Interviewer: The target is a UrcA family protein from Sphingobium: MKAGLTLVMGILAAMSALPASAQKMSGKQAAQPIALSAEEIPATDRFAGLLTRYRNCVLAEVEAAPLGIQETMAREAMAACAISRGELRSQLFSDIREKRPKVGNAVALVSADYGVAQVDPMIEQAAIDWAHRRYARNMY

The starting nanobody, numbered sequentially along its chain, is: QVQLQESGGGLVQAGGSLRLSCVASGRTFSFDMTVWFRQAPGKERKFVAAIIGDITKYAESVKGRFTISRDNAKNTVHLQMNSLKPEDTAVYYCHSFTWSSDDDYWGKGTQVTVSS

Computed backbone of the complex, before any changes:
């Protein structure tokens, strides 16, 4: 009996244990559904409230951040508020499922991703503007 | 003209607590963001805590020990400071903003001294 396995045989054995469905799921993601247009995506009062919270999270992060390049401060603040952005996406998914139930889950998911992405430039600009106001305060 | 007034500073021994208040005088405003910051002698002004809507943010050095809160009915922002350390010794300032104007509103500061 051989005392050991080669690295190649170990890798092949581990790869052969992967389910075929995991590989086919990867292939199915390449044929993604088309999102609803921005005009077709519903906006509720719950979404508006979460958008305000996301903006407020980002502005508070900009206020607490080390001074630097304002665009960098804004992007880092948005990254720090990823949980709030995720809540916004989840609400948008729920709103689509409630208001447009016939589009199905795959379209709803892609539409929620697309819809939140339409918010990002607005939040980034608000954060950049706030970083400029903060920079002006510290010059004096 | 609006002025912010800080109160609640003083001398306290390490491990003690203080509660700072920031209240507008002159005219009553609903502020969008209020920030506490502090400045020790010969040092730069440092961020302590901010509140905007129901969002709060804390400096890492005070997280878990300090709590910022707002009482909209009294137009007052509080900073509850627990487990105070000598390193917390500084003049504490509040600063408030509205989105609808470029006007900044500043307090005169309140001294906090933490003895060993």

Designer: All structures and changes in binding discussed here are computed predictions, with no measurement to confirm them.

Interviewer: The first replacement is D54→T, in the binder's CDR2 loop. How does it fare?

Designer: It is predicted to bind far worse, so the starting design remains the incumbent, our best so far. D54 rests against the target's R53 and forms a salt bridge with it, whereas the variant has no reliable placement on the target. Threonine is neutral, so losing the charge pairing is a likely cause.

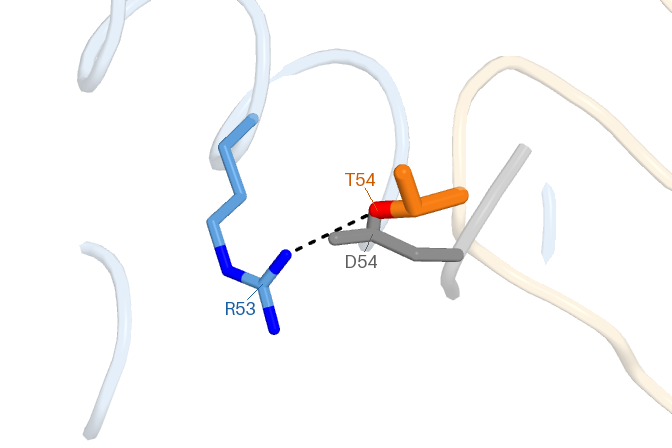
D54→T beside target R53, with the old side chain in gray, the new one in orange and target residues in blue. Only one of the repeated predictions is pictured each time, with dashes for its possible hydrogen bonds; the discussion ignores those that don't recur across predictions.

Interviewer: What about G53→V, next door in the binder?

Designer: That ranks far lower. The glycine only grazes the target's N56, and with valine the binding arrangement becomes uncertain. Glycine takes little room and permits unusual backbone angles, either of which this loop may need.

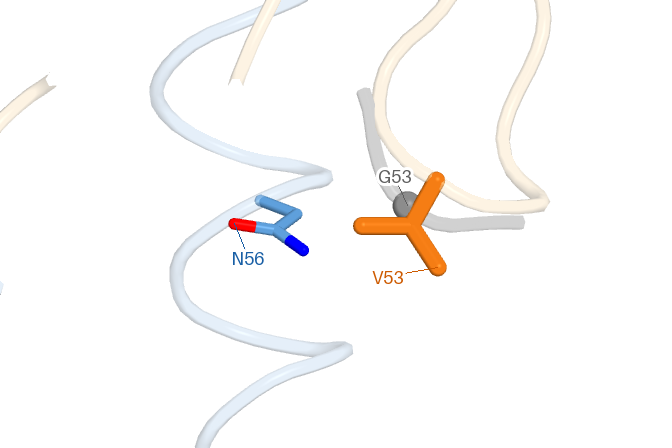
G53→V, shown with target N56.

Interviewer: And D54→N?

Designer: It is expected to reduce affinity sharply. Asparagine keeps roughly the shape of aspartate but cannot form the salt bridge to target R53, and no dependable complex emerges. That suggests the charge itself matters.

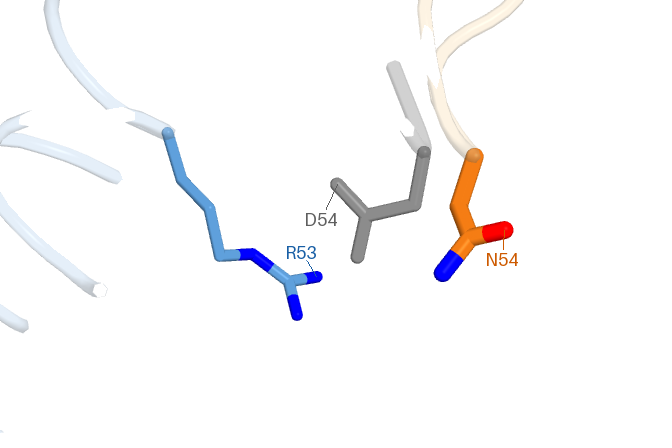
D54→N, shown with target R53.

Interviewer: What does I55→P do, also in CDR2?

Designer: It is predicted to destabilize the complex greatly. I55 lies against the target's N56 and C57, while the proline variant cannot be placed with confidence. Proline restricts the backbone and removes its amide hydrogen, so it may distort the loop as well as sacrifice packing.

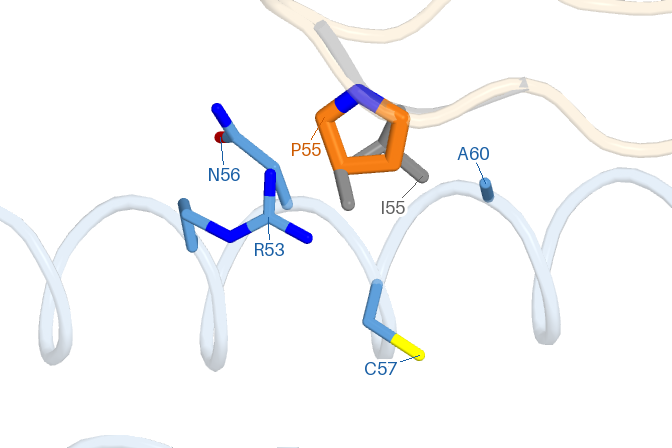
I55→P laid onto the earlier design's pose, with target R53, N56, C57 and A60.

Interviewer: How does I52→P compare with the incumbent?

Designer: It ranks far lower. I52, in CDR2, sits against target N56, and with proline there is no trustworthy arrangement to inspect. Lost packing or an altered backbone could be responsible.

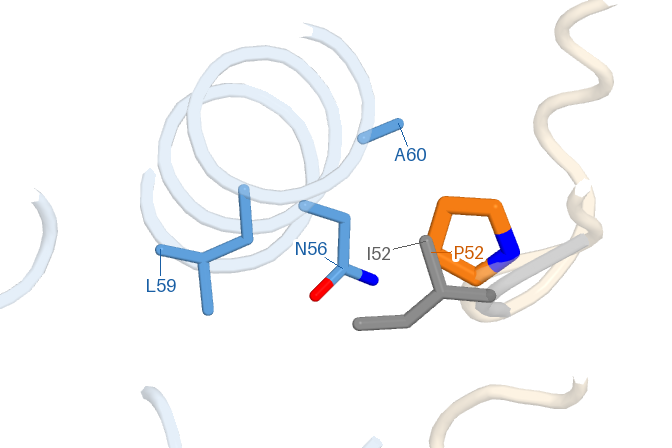
I52→P near target N56, L59 and A60.

Interviewer: Moving to the binder's CDR3, what happens with D104→Q?

Designer: This variant is predicted to bind better and becomes the incumbent. D104 forms a salt bridge with target R133; the longer, neutral glutamine gives that up and lies against target R137. Burying a charge means stripping away water, so perhaps the bridge earns less than the new packing does.

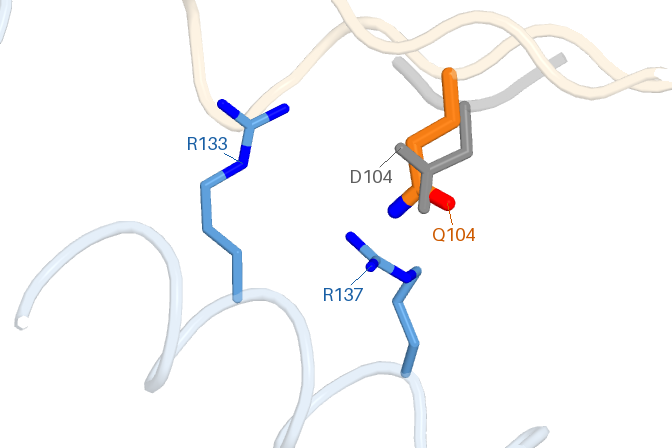
D104→Q with target R133 and R137.

Interviewer: With Q104 carried forward, what does F97→L do in the same loop?

Designer: It is expected to reduce affinity, so F97 stays. Leucine touches the same target residues, W130 and R137, and the binder's W99 even gains a backbone hydrogen bond to target R133. The contacts alone don't explain the decline, though leucine may cover the flat faces of tryptophan and arginine less well than a ring.

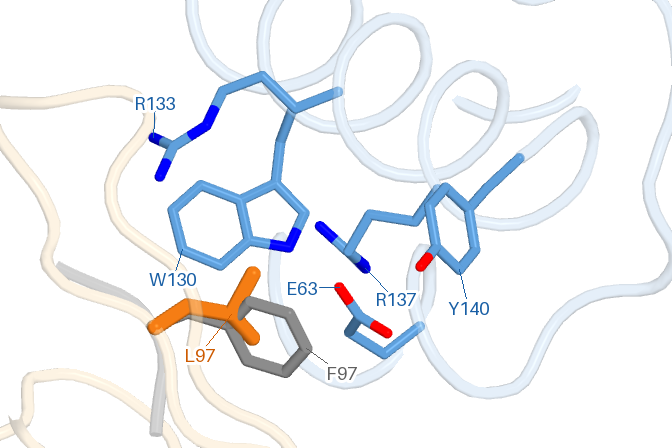
F97→L among target E63, W130, R133, R137 and Y140.

Interviewer: And H95→F, nearby in CDR3?

Designer: The variant ranks far below the incumbent. There, H95 only brushes target R137, yet phenylalanine leaves the binder without a convincing placement. The position may need histidine's smaller size or its capacity for hydrogen bonding.

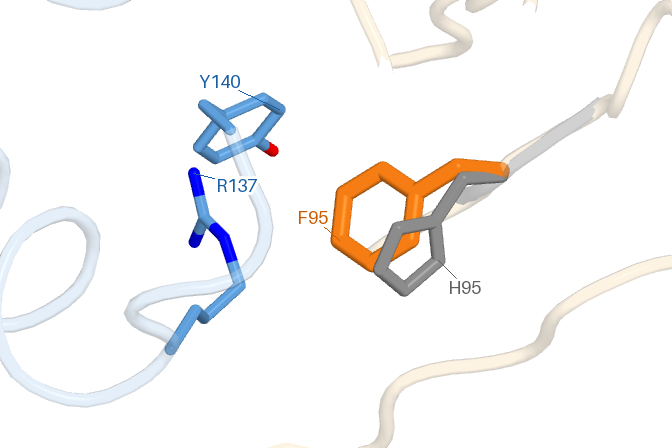
H95→F laid onto the earlier design's pose, with target R137 and Y140.

Interviewer: Back in CDR2, what comes of I52→R?

Designer: Predicted binding is much worse. Isoleucine's contact with target N56 gives way to an uncertain complex. Since both arginine and proline fare poorly, I infer that the position suits a compact hydrophobic side chain on an ordinary backbone.

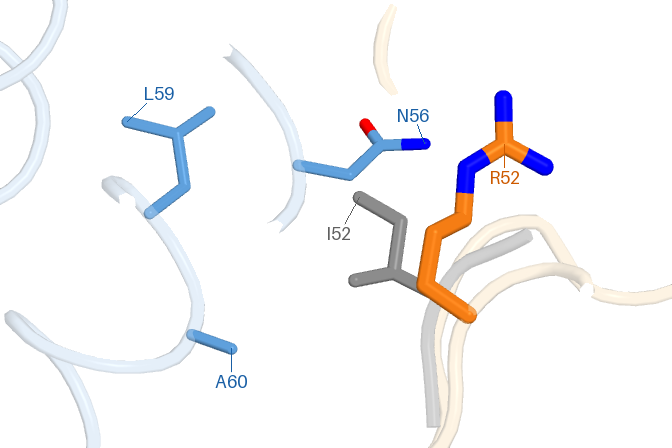
I52→R near target N56, L59 and A60.

Interviewer: What is the effect of K57→G, further along that loop?

Designer: It is expected to reduce affinity substantially. K57 stretches across the target's A60, E61 and A64 and forms a salt bridge with E61. Glycine offers neither the hydrocarbon stem nor the charged tip, which may be why the variant has no clear docking position.

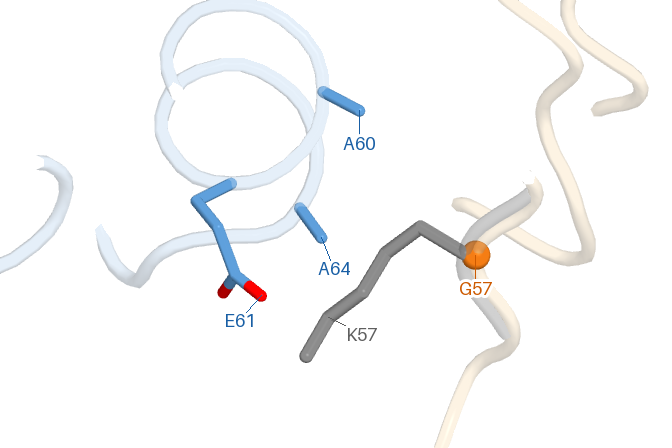
K57→G laid onto the earlier design's pose, with target A60, E61 and A64.

Interviewer: How about I55→L?

Designer: It ranks far lower. Isoleucine's packing against target N56 and C57 has no reliable counterpart in the variant. Leucine is the same size but branches further from the backbone, so shape seems to matter beyond hydrophobicity.

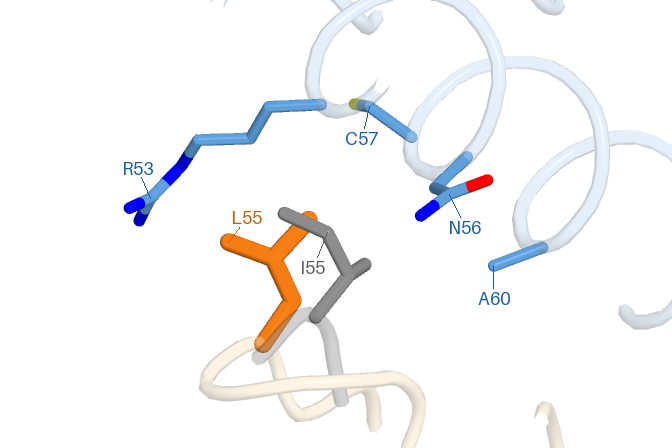
I55→L with target R53, N56, C57 and A60.

Interviewer: In the binder's CDR1, what does M33→F do?

Designer: The replacement is predicted to destabilize the complex severely. M33 nestles among the target's L59, E63 and W130, while the variant's placement is doubtful. A rigid ring may not fit where flexible methionine can bend.

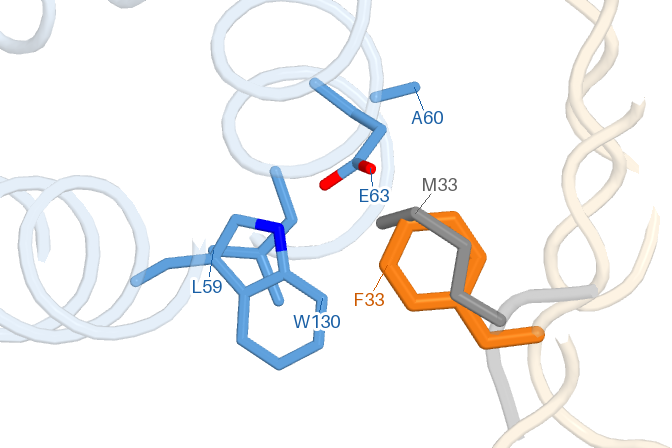
M33→F among target L59, A60, E63 and W130.

Interviewer: And I55→Y?

Designer: It is predicted to bind much worse. Isoleucine fits against target N56 and C57, but the bulkier tyrosine yields no credible arrangement. Taken with proline and leucine, this points to a preference for isoleucine's particular shape.

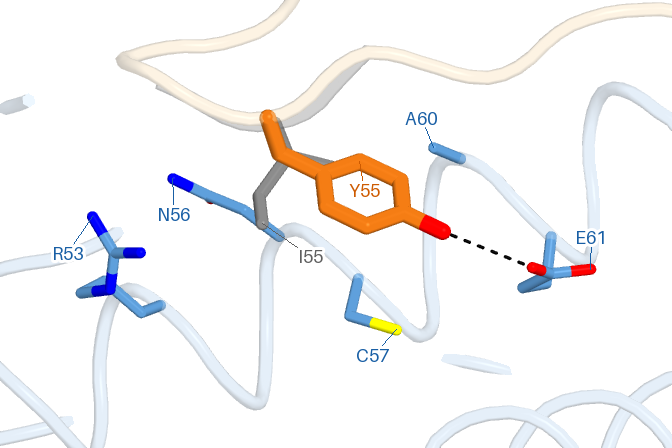
I55→Y with target R53, N56, C57, A60 and E61.

Interviewer: Where does D54→W rank?

Designer: Far lower than the incumbent. Tryptophan can stack on arginine in principle, but here the salt bridge to target R53 goes and no convincing complex replaces it. Threonine, asparagine and tryptophan differ widely in shape, so the missing negative charge is the simplest shared explanation.

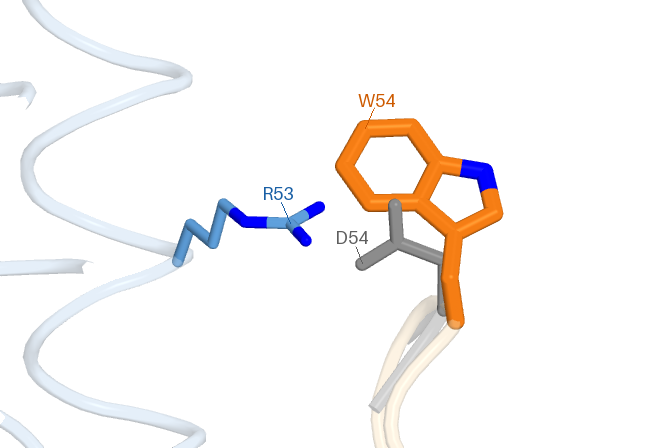
D54→W, shown with target R53.

Interviewer: Returning to CDR3, what about F97→Y?

Designer: That is expected to reduce affinity greatly. Tyrosine keeps the contact with target W130 but trades R137 for R133, to which it also hydrogen bonds, while the binder's W106 comes against R137. These contacts don't account for so large a drop, although accommodating the hydroxyl might shift the ring unfavorably.

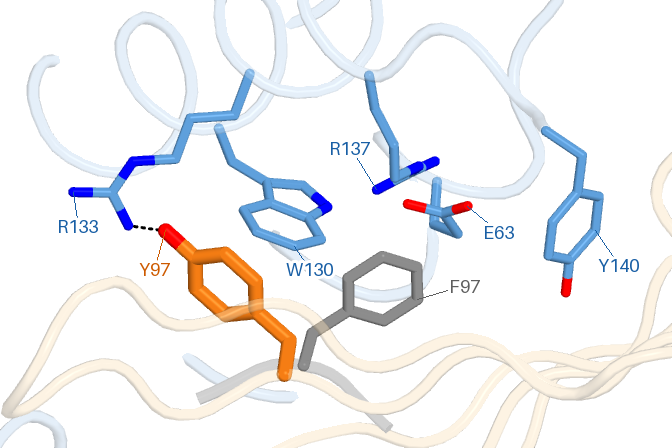
F97→Y among target E63, W130, R133, R137 and Y140.

Interviewer: What follows from D103→N, in the same loop?

Designer: It ranks far lower, leaving the incumbent unchanged. Neither side chain has a persistent contact with the target, though elsewhere the binder's K57 loses touch with target A60. The contacts offer little explanation; an indirect effect on loop shape or overall charge is possible.

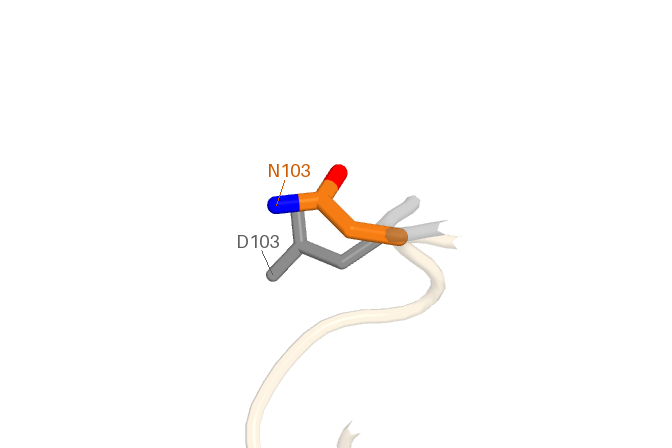
D103→N, with no target residue close enough to be drawn.

Interviewer: And F97→R?

Designer: This replacement is expected to enhance affinity, and it joins Q104 in the incumbent. Arginine keeps phenylalanine's packing against target W130 and adds a salt bridge to target E63. The earlier packing against target R137 becomes a close approach of like charges. Meanwhile, the binder's H95 gains a hydrogen bond to R137, and its W99 gains a backbone hydrogen bond to target R133. The gains apparently outweigh the repulsion. The W99 bond also appears with leucine, so it is unlikely to explain the improvement alone.

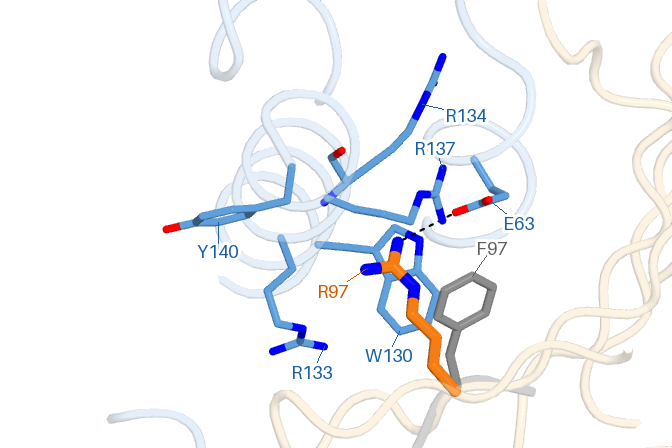
F97→R among target E63, W130, R133, R134, R137 and Y140.

Interviewer: Which design is best overall?

Designer: The one carrying D104→Q and F97→R, which ranks far higher than the start and has a confidently predicted interface: QVQLQESGGGLVQAGGSLRLSCVASGRTFSFDMTVWFRQAPGKERKFVAAIIGDITKYAESVKGRFTISRDNAKNTVHLQMNSLKPEDTAVYYCHSRTWSSDDQYWGKGTQVTVSS

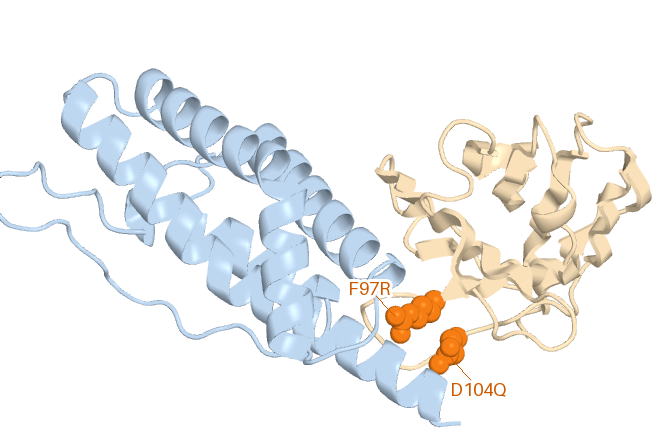
The whole final complex, with the target in pale blue, the binder in pale orange and side chains that differ from the start as orange spheres.

Interviewer: What does this target want from a binder?

Designer: The predictions favor matching individual charges on its helices: binder D54 with target R53, binder K57 with target E61, and binder R97 with target E63. At position 97, arginine's combination of reach, charge and packing does better than phenylalanine, leucine or tyrosine. Yet a salt bridge is not always worth keeping, since neutral glutamine is preferred to aspartate at binder position 104.

Around those charges, they favor closely fitted side chains: the binder's branched I52 and I55 against target N56, its flexible M33 among target L59, E63 and W130, and its polar H95 beside target R137. The binder's V35, F47 and W99 add hydrophobic packing, though no variant tests them.

They disfavor neutralizing binder D54 or D103, removing the K57 side chain, putting proline at 52 or 55, and adding bulk at 33, 52, 53, 55 or 95. Even leucine for isoleucine at 55 is predicted to be costly, and residues with little direct contact, such as G53 and D103, are best kept as they are.